Scientist: The target is a carboxypeptidase regulatory-like domain-containing protein from Cytophagales, or possibly one domain of it. The site is a patch of strands and loops, and the binder is a helical minibinder of 83 residues.

The target sequence is: MDRHLFQVLVVLTLSGLAFGSCKSQQMESNNGTLAGNLGLLEGNCMPGPGRPPCEPAPISGTIYITKPSERYQADLLIRKVDVSEDGLFSVKLEPGKYSVFVQDGDQITCTITNCPDQCYCLLVEIVDTKVTNQDVTINHATW

The starting design is: SEEEAMREFVEAIKEYLEAVKNGEDSKKARKEFYETLEEIIEKATKEEVLEMLDFLDRPVNQLGESDAFDKAYEMLLEKLKSQ

Structure prediction before any mutation:
């Protein structure tokens, strides 16, 4: 049992020199959760006094979770999620960063981008054992 | 008029979002968006600025979180402070 690593630990564990480094490769990375609402915003949403709020209505549809990207690319697809009529989705993902796209008619589209150094569609970060909330709104409002 | 200022503001947002949806260069679209906003905000009254801030805060405008909208919000707040 020789490891360059055991030299680092010799100060503390000189008496113990086992290994089985292969077992740790199965360290379960706990998944996080991406959850949110898929909605459709439509109609005249111009704000004004006394006007009722224009809110997205829940819809069924399909969202596409990819590696970080500005535009949809099929070879970056991680998960395709079918969303039921209540618009609610919840999906388990490995920790990391993702982009989220949505089916709008015959097109897979981006609803909004974030541009730290590059632009990414709906960039989200999934954190071990946490729920990250990200709503997706298809905008068909006519303002 | 008050309605005209809000229409210009909302139209600028819509044009930016349409550019993103159509797969246009998002950095270029954002630059044009900020430039358009600068003109709108420069002429805006305090009441118009408050209305624009309210628009960005309202749940009905759940267009997604974006640093572009964070920047728009910052521009409006800066204008408000200068008044």
């Amino acid at each position: 049992m020789d490891r360059h690593l055991f030299q680092v630990l010799v100060v503390l564990t000189l008496s113990g020199l086992a290994f089985g480094s292969c077992k740790s490769q199965q360290m379960e990375s706990n998944n996080g959760t991406l959850a949110g609402n898929l909605g459709l915003l439509e109609g005249n949403c111009m704000p004004g006094p006394g006007r009722p709020p224009c809110e997205p209505a829940p819809i069924s549809g399909t969202i596409y979770i990819t590696k970080p990207s500005e535009r949809y690319q099929a070879d970056l697809l991680i998960r395709k999620v079918d969303v039921s009529e209540d618009g609610l989705f919840s999906v388990k993902l490995e920790p990391g960063k993702y982009s989220v796209f949505v089916q709008d008619g015959d097109q897979i589209t981006c609803t909004i981008t974030n541009c730290p150094d590059q632009c990414y569609c709906l960039l989200v970060e999934i954190v071990d054992t946490k729920v990250t909330n990200q709503d997706v709104t298809i905008n068909h409002a006519t303002w | 008029s008050e309605e005209e200022a809000m229409r210009e503001f909302v139209e600028a947002i819509k044009e930016y979002l349409e550019a993103v949806k159509n797969g246009e260069d998002s950095k270029k679209a954002r630059k044009e968006f900020y430039e358009t906003l600068e003109e709108i905000i420069e002429k805006a009254t305090k009441e118009e600025v408050l209305e624009m801030l309210d628009f960005l805060d309202r749940p009905v405008n759940q267009l997604g979180e974006s640093d572009a909208f964070d920047k728009a919000y910052e521009m409006l707040l800066e204008k408000l402070k200068s008044q």

How do they fit together?

Colleague: The structures and the binding changes all come from a computer model's assessment of each interface, not from measurement. On binder helix 1, Val10 and Lys14 rest against target Trp143, Leu17 and Val20 meet target Ile112, and Lys21 forms a salt bridge with target Asp104. Binder Ser26 and residues 65 to 67 make hydrogen bonds along the target stretch from Thr113 to Cys115.

Scientist: What happens with Gln62 to Arg, in binder helix 3?

Colleague: Computed binding goes down sharply. Gln62 lies against target Pro56, and its backbone hydrogen-bonds to target Thr137. With arginine, the binder has no reliable placement, perhaps because a longer, charged side chain fits poorly here.

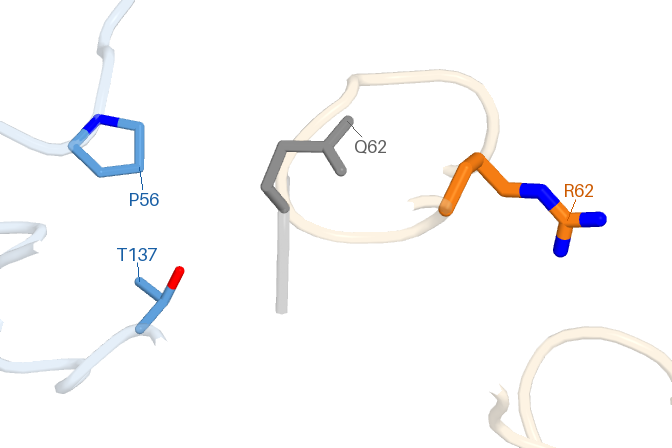
Binder Gln62 to Arg is laid onto the earlier pose near target Pro56 and Thr137, with the old side chain gray, the new one orange and target residues blue. Dashes in these pictures mark polar contacts in a single prediction; some don't hold up in repeat predictions, and the text doesn't count them.

Scientist: And Glu15 to Ala, in helix 1?

Colleague: That is predicted to improve binding, and the mutant becomes the working design, the base for further mutations. Neither residue keeps a steady target contact. Elsewhere, binder Val10 gains contact with target Met46, Lys14 bonds to the backbone of target Thr142, and Ser26 adds a hydrogen bond to target Glu70. Binder Met6, Tyr16 and Ser66 each give up a contact. Alanine favors helices, so it may help indirectly by settling helix 1.

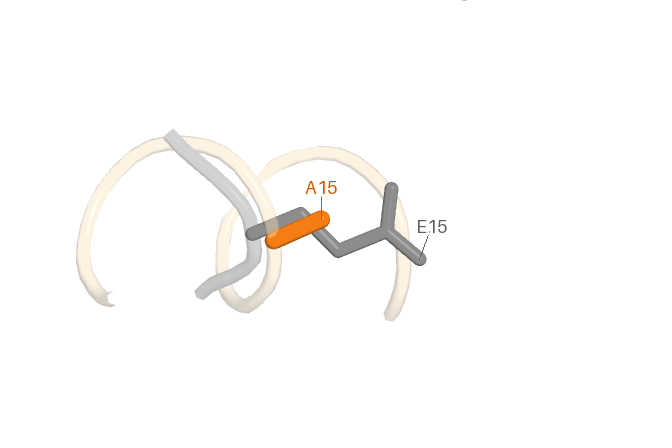
Binder Glu15 to Ala is shown, with no target residue close enough to draw.

Scientist: What about Arg58 to Asn together with Glu65 to Lys?

Colleague: The pair is expected to reduce affinity greatly. In the working design, Arg58 in helix 3 leans on target Pro47, while the loop residue Glu65 only grazes target Ile112 and Asn114. The mutant shortens one side chain and reverses the other's charge, but its position is too uncertain to separate those effects.

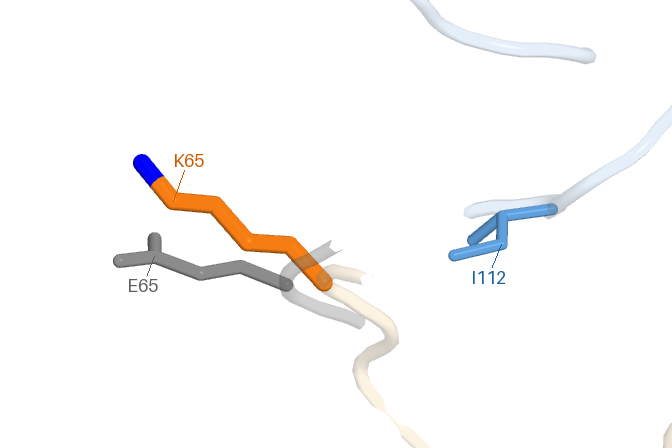
Binder Glu65 to Lys is overlaid on the earlier pose beside target Ile112.

Scientist: How does Glu38 to Lys, in helix 2, fare?

Colleague: Computed binding falls steeply, and no dependable arrangement of the complex emerges. Glu38 has no lasting contact with the target, so the contacts don't explain the cost of this charge reversal.

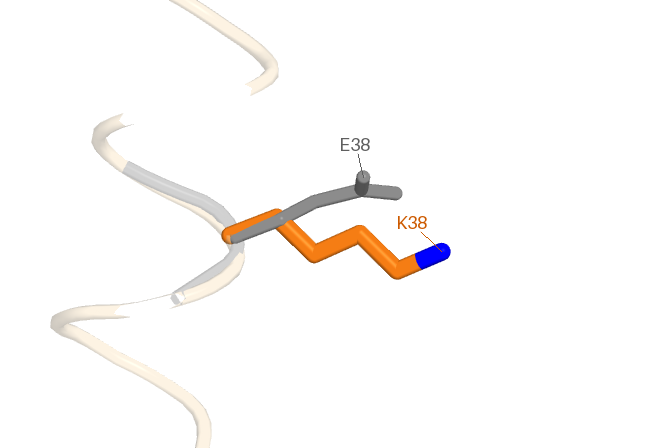
Binder Glu38 to Lys is laid onto the earlier pose, with no target residue near enough to draw.

Scientist: Suppose Ser26 to Tyr is combined with Ser66 to Asn.

Colleague: That is predicted to impair binding severely. Ser26, in helix 2, hydrogen-bonds to target Glu70 and Thr113 and nestles against Cys119, whereas the binder's loop residue Ser66 just skims target residues 112 to 114. The mutant cannot be placed with confidence. A tyrosine ring may be too large for the space Ser26 occupies, though Asn66 could contribute too.

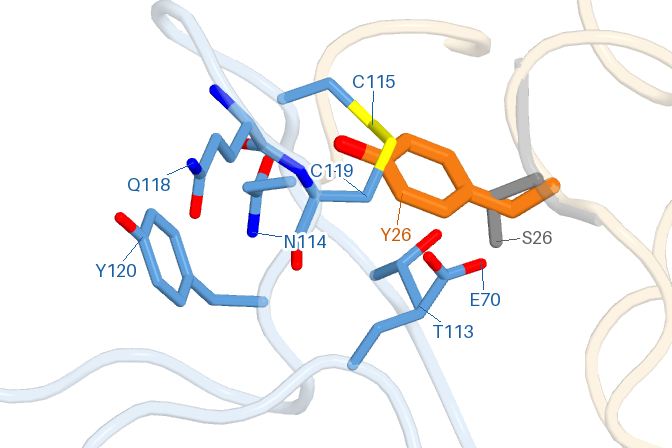
Binder Ser26 to Tyr is overlaid on the earlier pose among target residues including Glu70, Thr113 and Cys119.

Scientist: What of Arg30 to Trp with Gln62 to Arg?

Colleague: Expected affinity drops a long way. Arg30, in helix 2, bonds to the backbone of target Thr113 and touches Cys115. In the working design, Gln62 sits against target Leu41 and Cys54, with hydrogen bonds to Cys54 and Thr137. Bulkier replacements may disrupt these bonds, but the mutant's pose is too doubtful to tell.

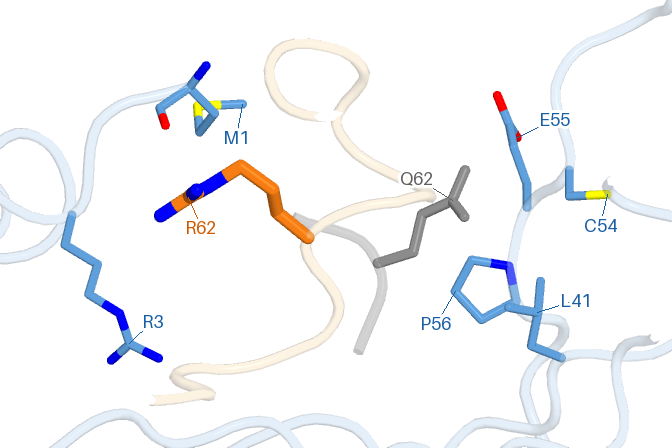
Binder Gln62 to Arg is shown with target residues including Leu41, Cys54 and Pro56.

Scientist: And Glu51 to Phe, in helix 3?

Colleague: Computed binding goes far down, leaving no trustworthy pose. An aromatic ring replaces a charge at a position with no steady hold on the target, so the contacts offer no explanation.

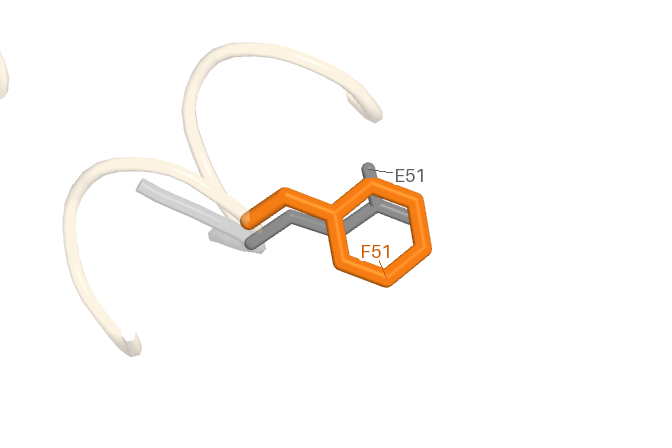
Binder Glu51 to Phe is shown, with no target residue within drawing range.

Scientist: How about Arg30 to Val plus Gln62 to Tyr?

Colleague: A large loss of binding is predicted, and the binder's placement becomes uncertain. Valine cannot reproduce Arg30's side-chain bond to target Thr113, and tyrosine may not match Gln62's fit against target Cys54. Either mutation, or both, could be responsible.

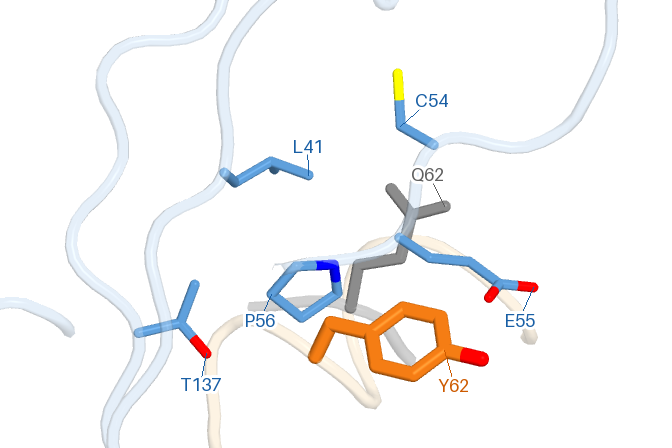
Binder Gln62 to Tyr appears with target Leu41, Cys54, Glu55, Pro56 and Thr137.

Scientist: What does Asp67 to Glu do, in helix 4?

Colleague: It is expected to reduce affinity sharply. Asp67 lies against target Asn114, bonds to it through its own backbone, and also bonds to the backbone of target Cys115. The mutant finds no convincing pose. Since the charge is unchanged, the extra carbon in the side chain is the likely difficulty.

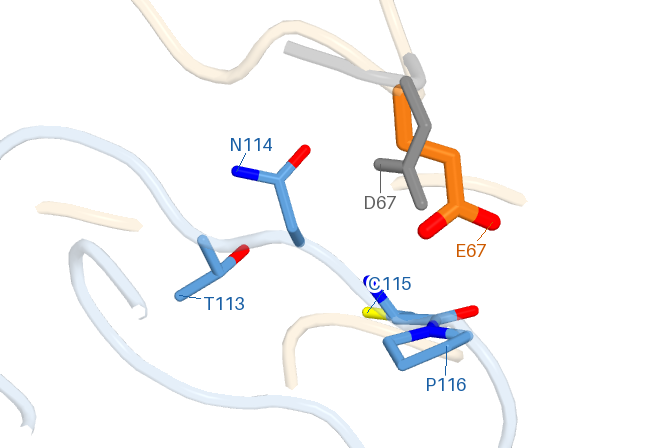
Binder Asp67 to Glu is laid onto the earlier pose beside target Thr113, Asn114, Cys115 and Pro116.

Scientist: What about Pro59 to Val with Tyr73 to Glu?

Colleague: Computed binding goes up greatly, and both mutations join Ala15 in the working design. The contacts don't account for it. Pro59 rests on target Trp143, which Val59 only brushes, and binder Arg30 loses its bond to target Thr113. Position 73, in helix 4, has no steady target contact before or after. Replacing proline might regularize helix 3, or the added negative charge might help, but neither mutation is tested alone.

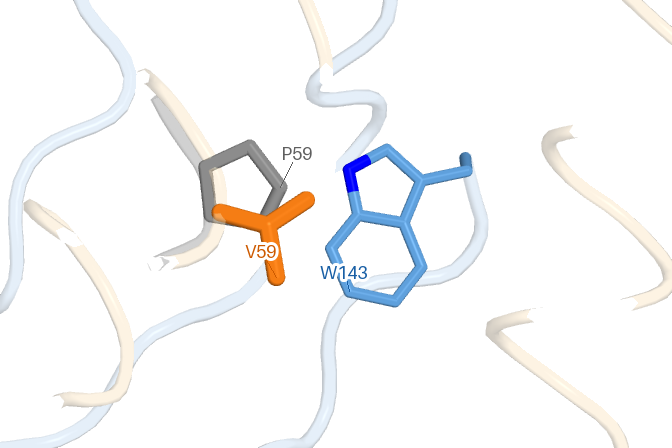
Binder Pro59 to Val is shown beside target Trp143.

Scientist: From there, what follows from Asp54 to Glu and Glu65 to Lys?

Colleague: Together they are predicted to impair binding. Position 54, in helix 3, stays clear of the target, and Lys65 grazes target Ile112 and Asn114 much as Glu65 does. Binder Ser26 even adds contact with target Glu70. The contacts leave the loss unexplained, though the charge reversal is the larger chemical change.

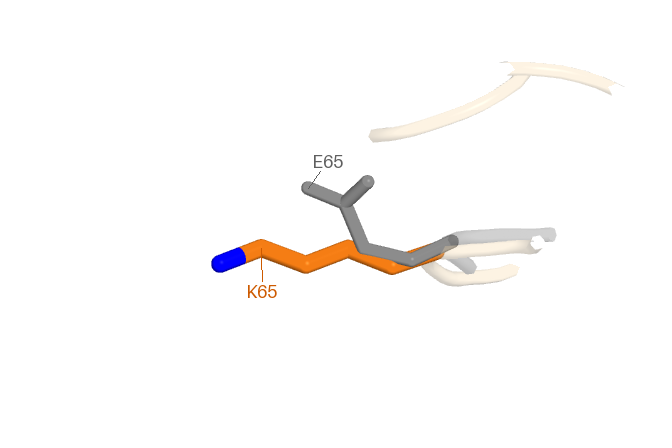
Binder Glu65 to Lys is shown, with no target residue close enough to include.

Scientist: And Leu63 to Pro alongside Glu65 to Tyr?

Colleague: Expected affinity falls heavily. Leu63, in helix 3, fits among target Leu41, Thr137, Asn139 and Trp143. Proline loses the Thr137 contact, while binder Tyr65 remains at the fringe. Binder Lys14 loses its bond to target Thr142, and Gln62 leaves target Leu41, although binder Arg30 and Ser66 gain bonds to target Thr113. Proline is shorter than leucine and can distort a helix, which makes it a plausible but unproven cause.

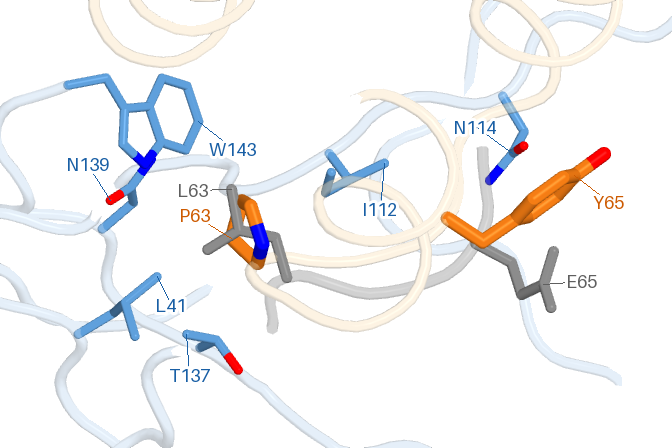
Binder Leu63 to Pro and Glu65 to Tyr appear with target Leu41, Ile112, Asn114, Thr137, Asn139 and Trp143.

Scientist: What if Asp54 to Glu is paired with Arg58 to Asn?

Colleague: Computed binding is about the same, so the working design stays. Glu54 makes no steady contact, Asn58 gives up arginine's contact with target Pro47, and binder Ser26 sits less closely against target Thr113. Those contacts seem dispensable in this setting.

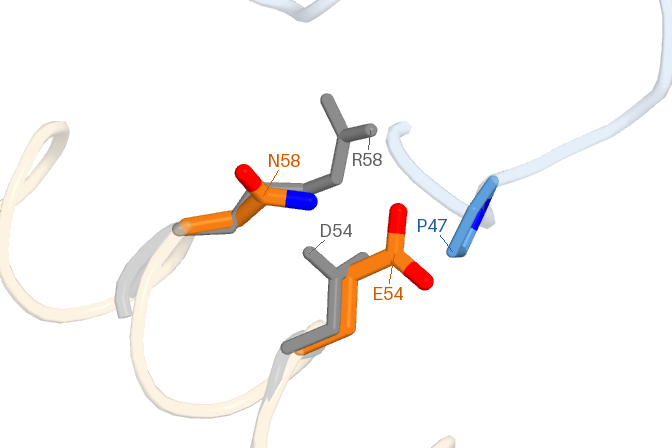
Binder Arg58 to Asn and Asp54 to Glu are shown with target Pro47.

Scientist: And Asp54 to Glu by itself?

Colleague: Predicted binding is essentially unchanged, and the mutation is not kept. Neither acidic side chain engages the target. This points to Glu65 to Lys as the likelier source of the loss when those two mutations come together.

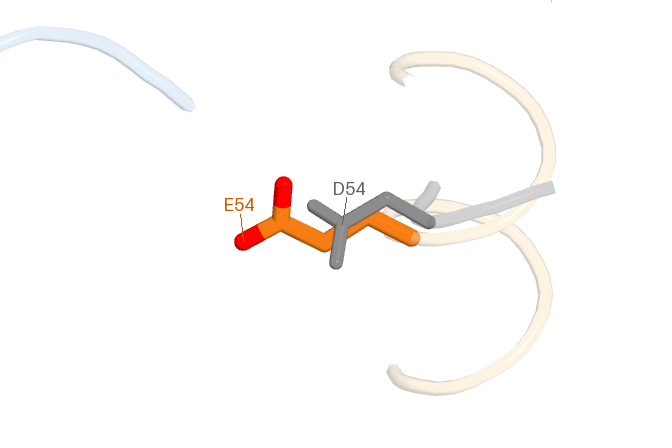
Binder Asp54 to Glu is shown, with no target residue near enough to appear.

Scientist: How does Met6 to Lys, in helix 1, compare?

Colleague: Expected affinity holds roughly level, and Met6 stays. The methionine has no steady target contact in the working design, whereas lysine reaches target Met46, and binder Ser26 adds contact with target Glu70. A charged side chain may gain little from lying against a nonpolar one.

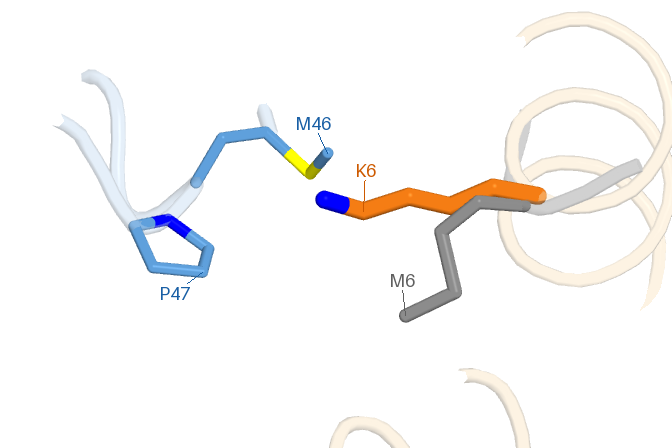
Binder Met6 to Lys appears near target Met46 and Pro47.

Scientist: What does Asp67 to Glu do in the current working design?

Colleague: Computed binding goes down, though this time the complex keeps a defined pose. Glu67 retains the bond to the backbone of target Cys115 and leans on that residue, but loses both the bond and the close contact with target Asn114. Binder Lys21 picks up target Thr109. The longer side chain apparently cannot satisfy Asn114 and Cys115 at once.

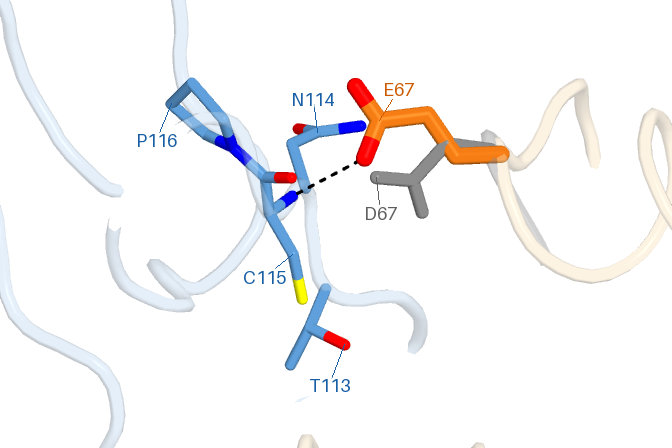
Binder Asp67 to Glu is shown with target Thr113, Asn114, Cys115 and Pro116.

Scientist: And Ser66 to Phe with Asp67 to Thr?

Colleague: This mutant is predicted to impair binding greatly, with no reliable placement. Threonine may fail to reproduce Asp67's fit at target Asn114 and Cys115, and phenylalanine may crowd a surface that Ser66 only skims. Their shares cannot be separated.

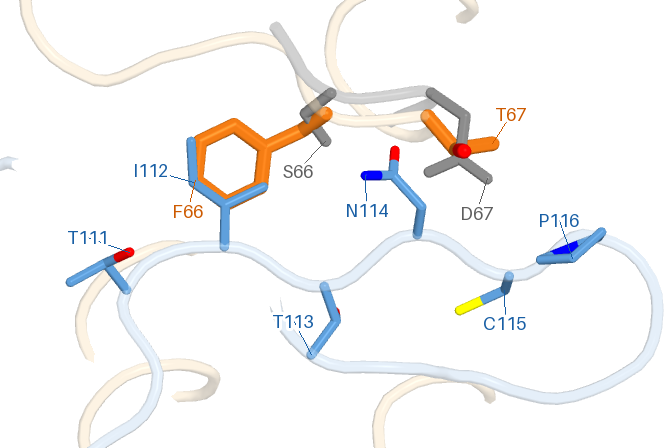
Binder Asp67 to Thr and Ser66 to Phe are overlaid on the earlier pose along target Thr111 through Pro116.

Scientist: Which design is best overall?

Colleague: The one carrying Glu15 to Ala, Pro59 to Val and Tyr73 to Glu. Its computed binding is far above the starting design's, and its interface is predicted with confidence.

Its sequence is: SEEEAMREFVEAIKAYLEAVKNGEDSKKARKEFYETLEEIIEKATKEEVLEMLDFLDRVVNQLGESDAFDKAEEMLLEKLKSQ

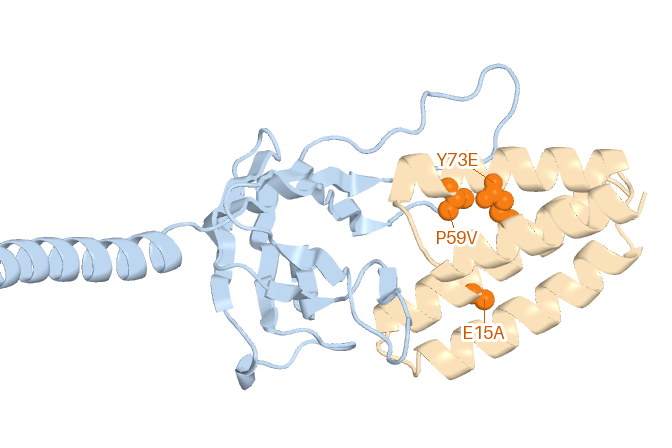
The whole final complex shows the target in pale blue and the binder in pale orange, with side chains that differ from the start as orange spheres.

Scientist: So what does this target want from a binder?

Colleague: The predictions favor nonpolar cover for target Trp143, supplied by binder Val10, Leu17, Leu63 and the long side chain of Lys14, which also bonds to target Thr142. Binder Val20 covers target Cys110 and Ile112, Phe55 meets target Pro47, and Lys21 pairs with target Asp104. Apart from Leu63, these binder positions are never mutated, so their roles rest on the modelled structure.

The predictions also favor polar side chains of the appropriate length: a small serine at binder position 26 for target Glu70 and Thr113, glutamine at 62 for the backbone of target Cys54, and aspartate at 67 for target Asn114 and Cys115. They disfavor arginine at 62 and glutamate at 67. Paired mutations suggest, less firmly, avoiding rings at 26 and 66, proline at 63 and lysine at 65.

Binder positions with little or no target contact matter too. The predictions favor alanine at 15 and the combination of Val59 with Glu73, while keeping glutamate over lysine at 38 and over phenylalanine at 51.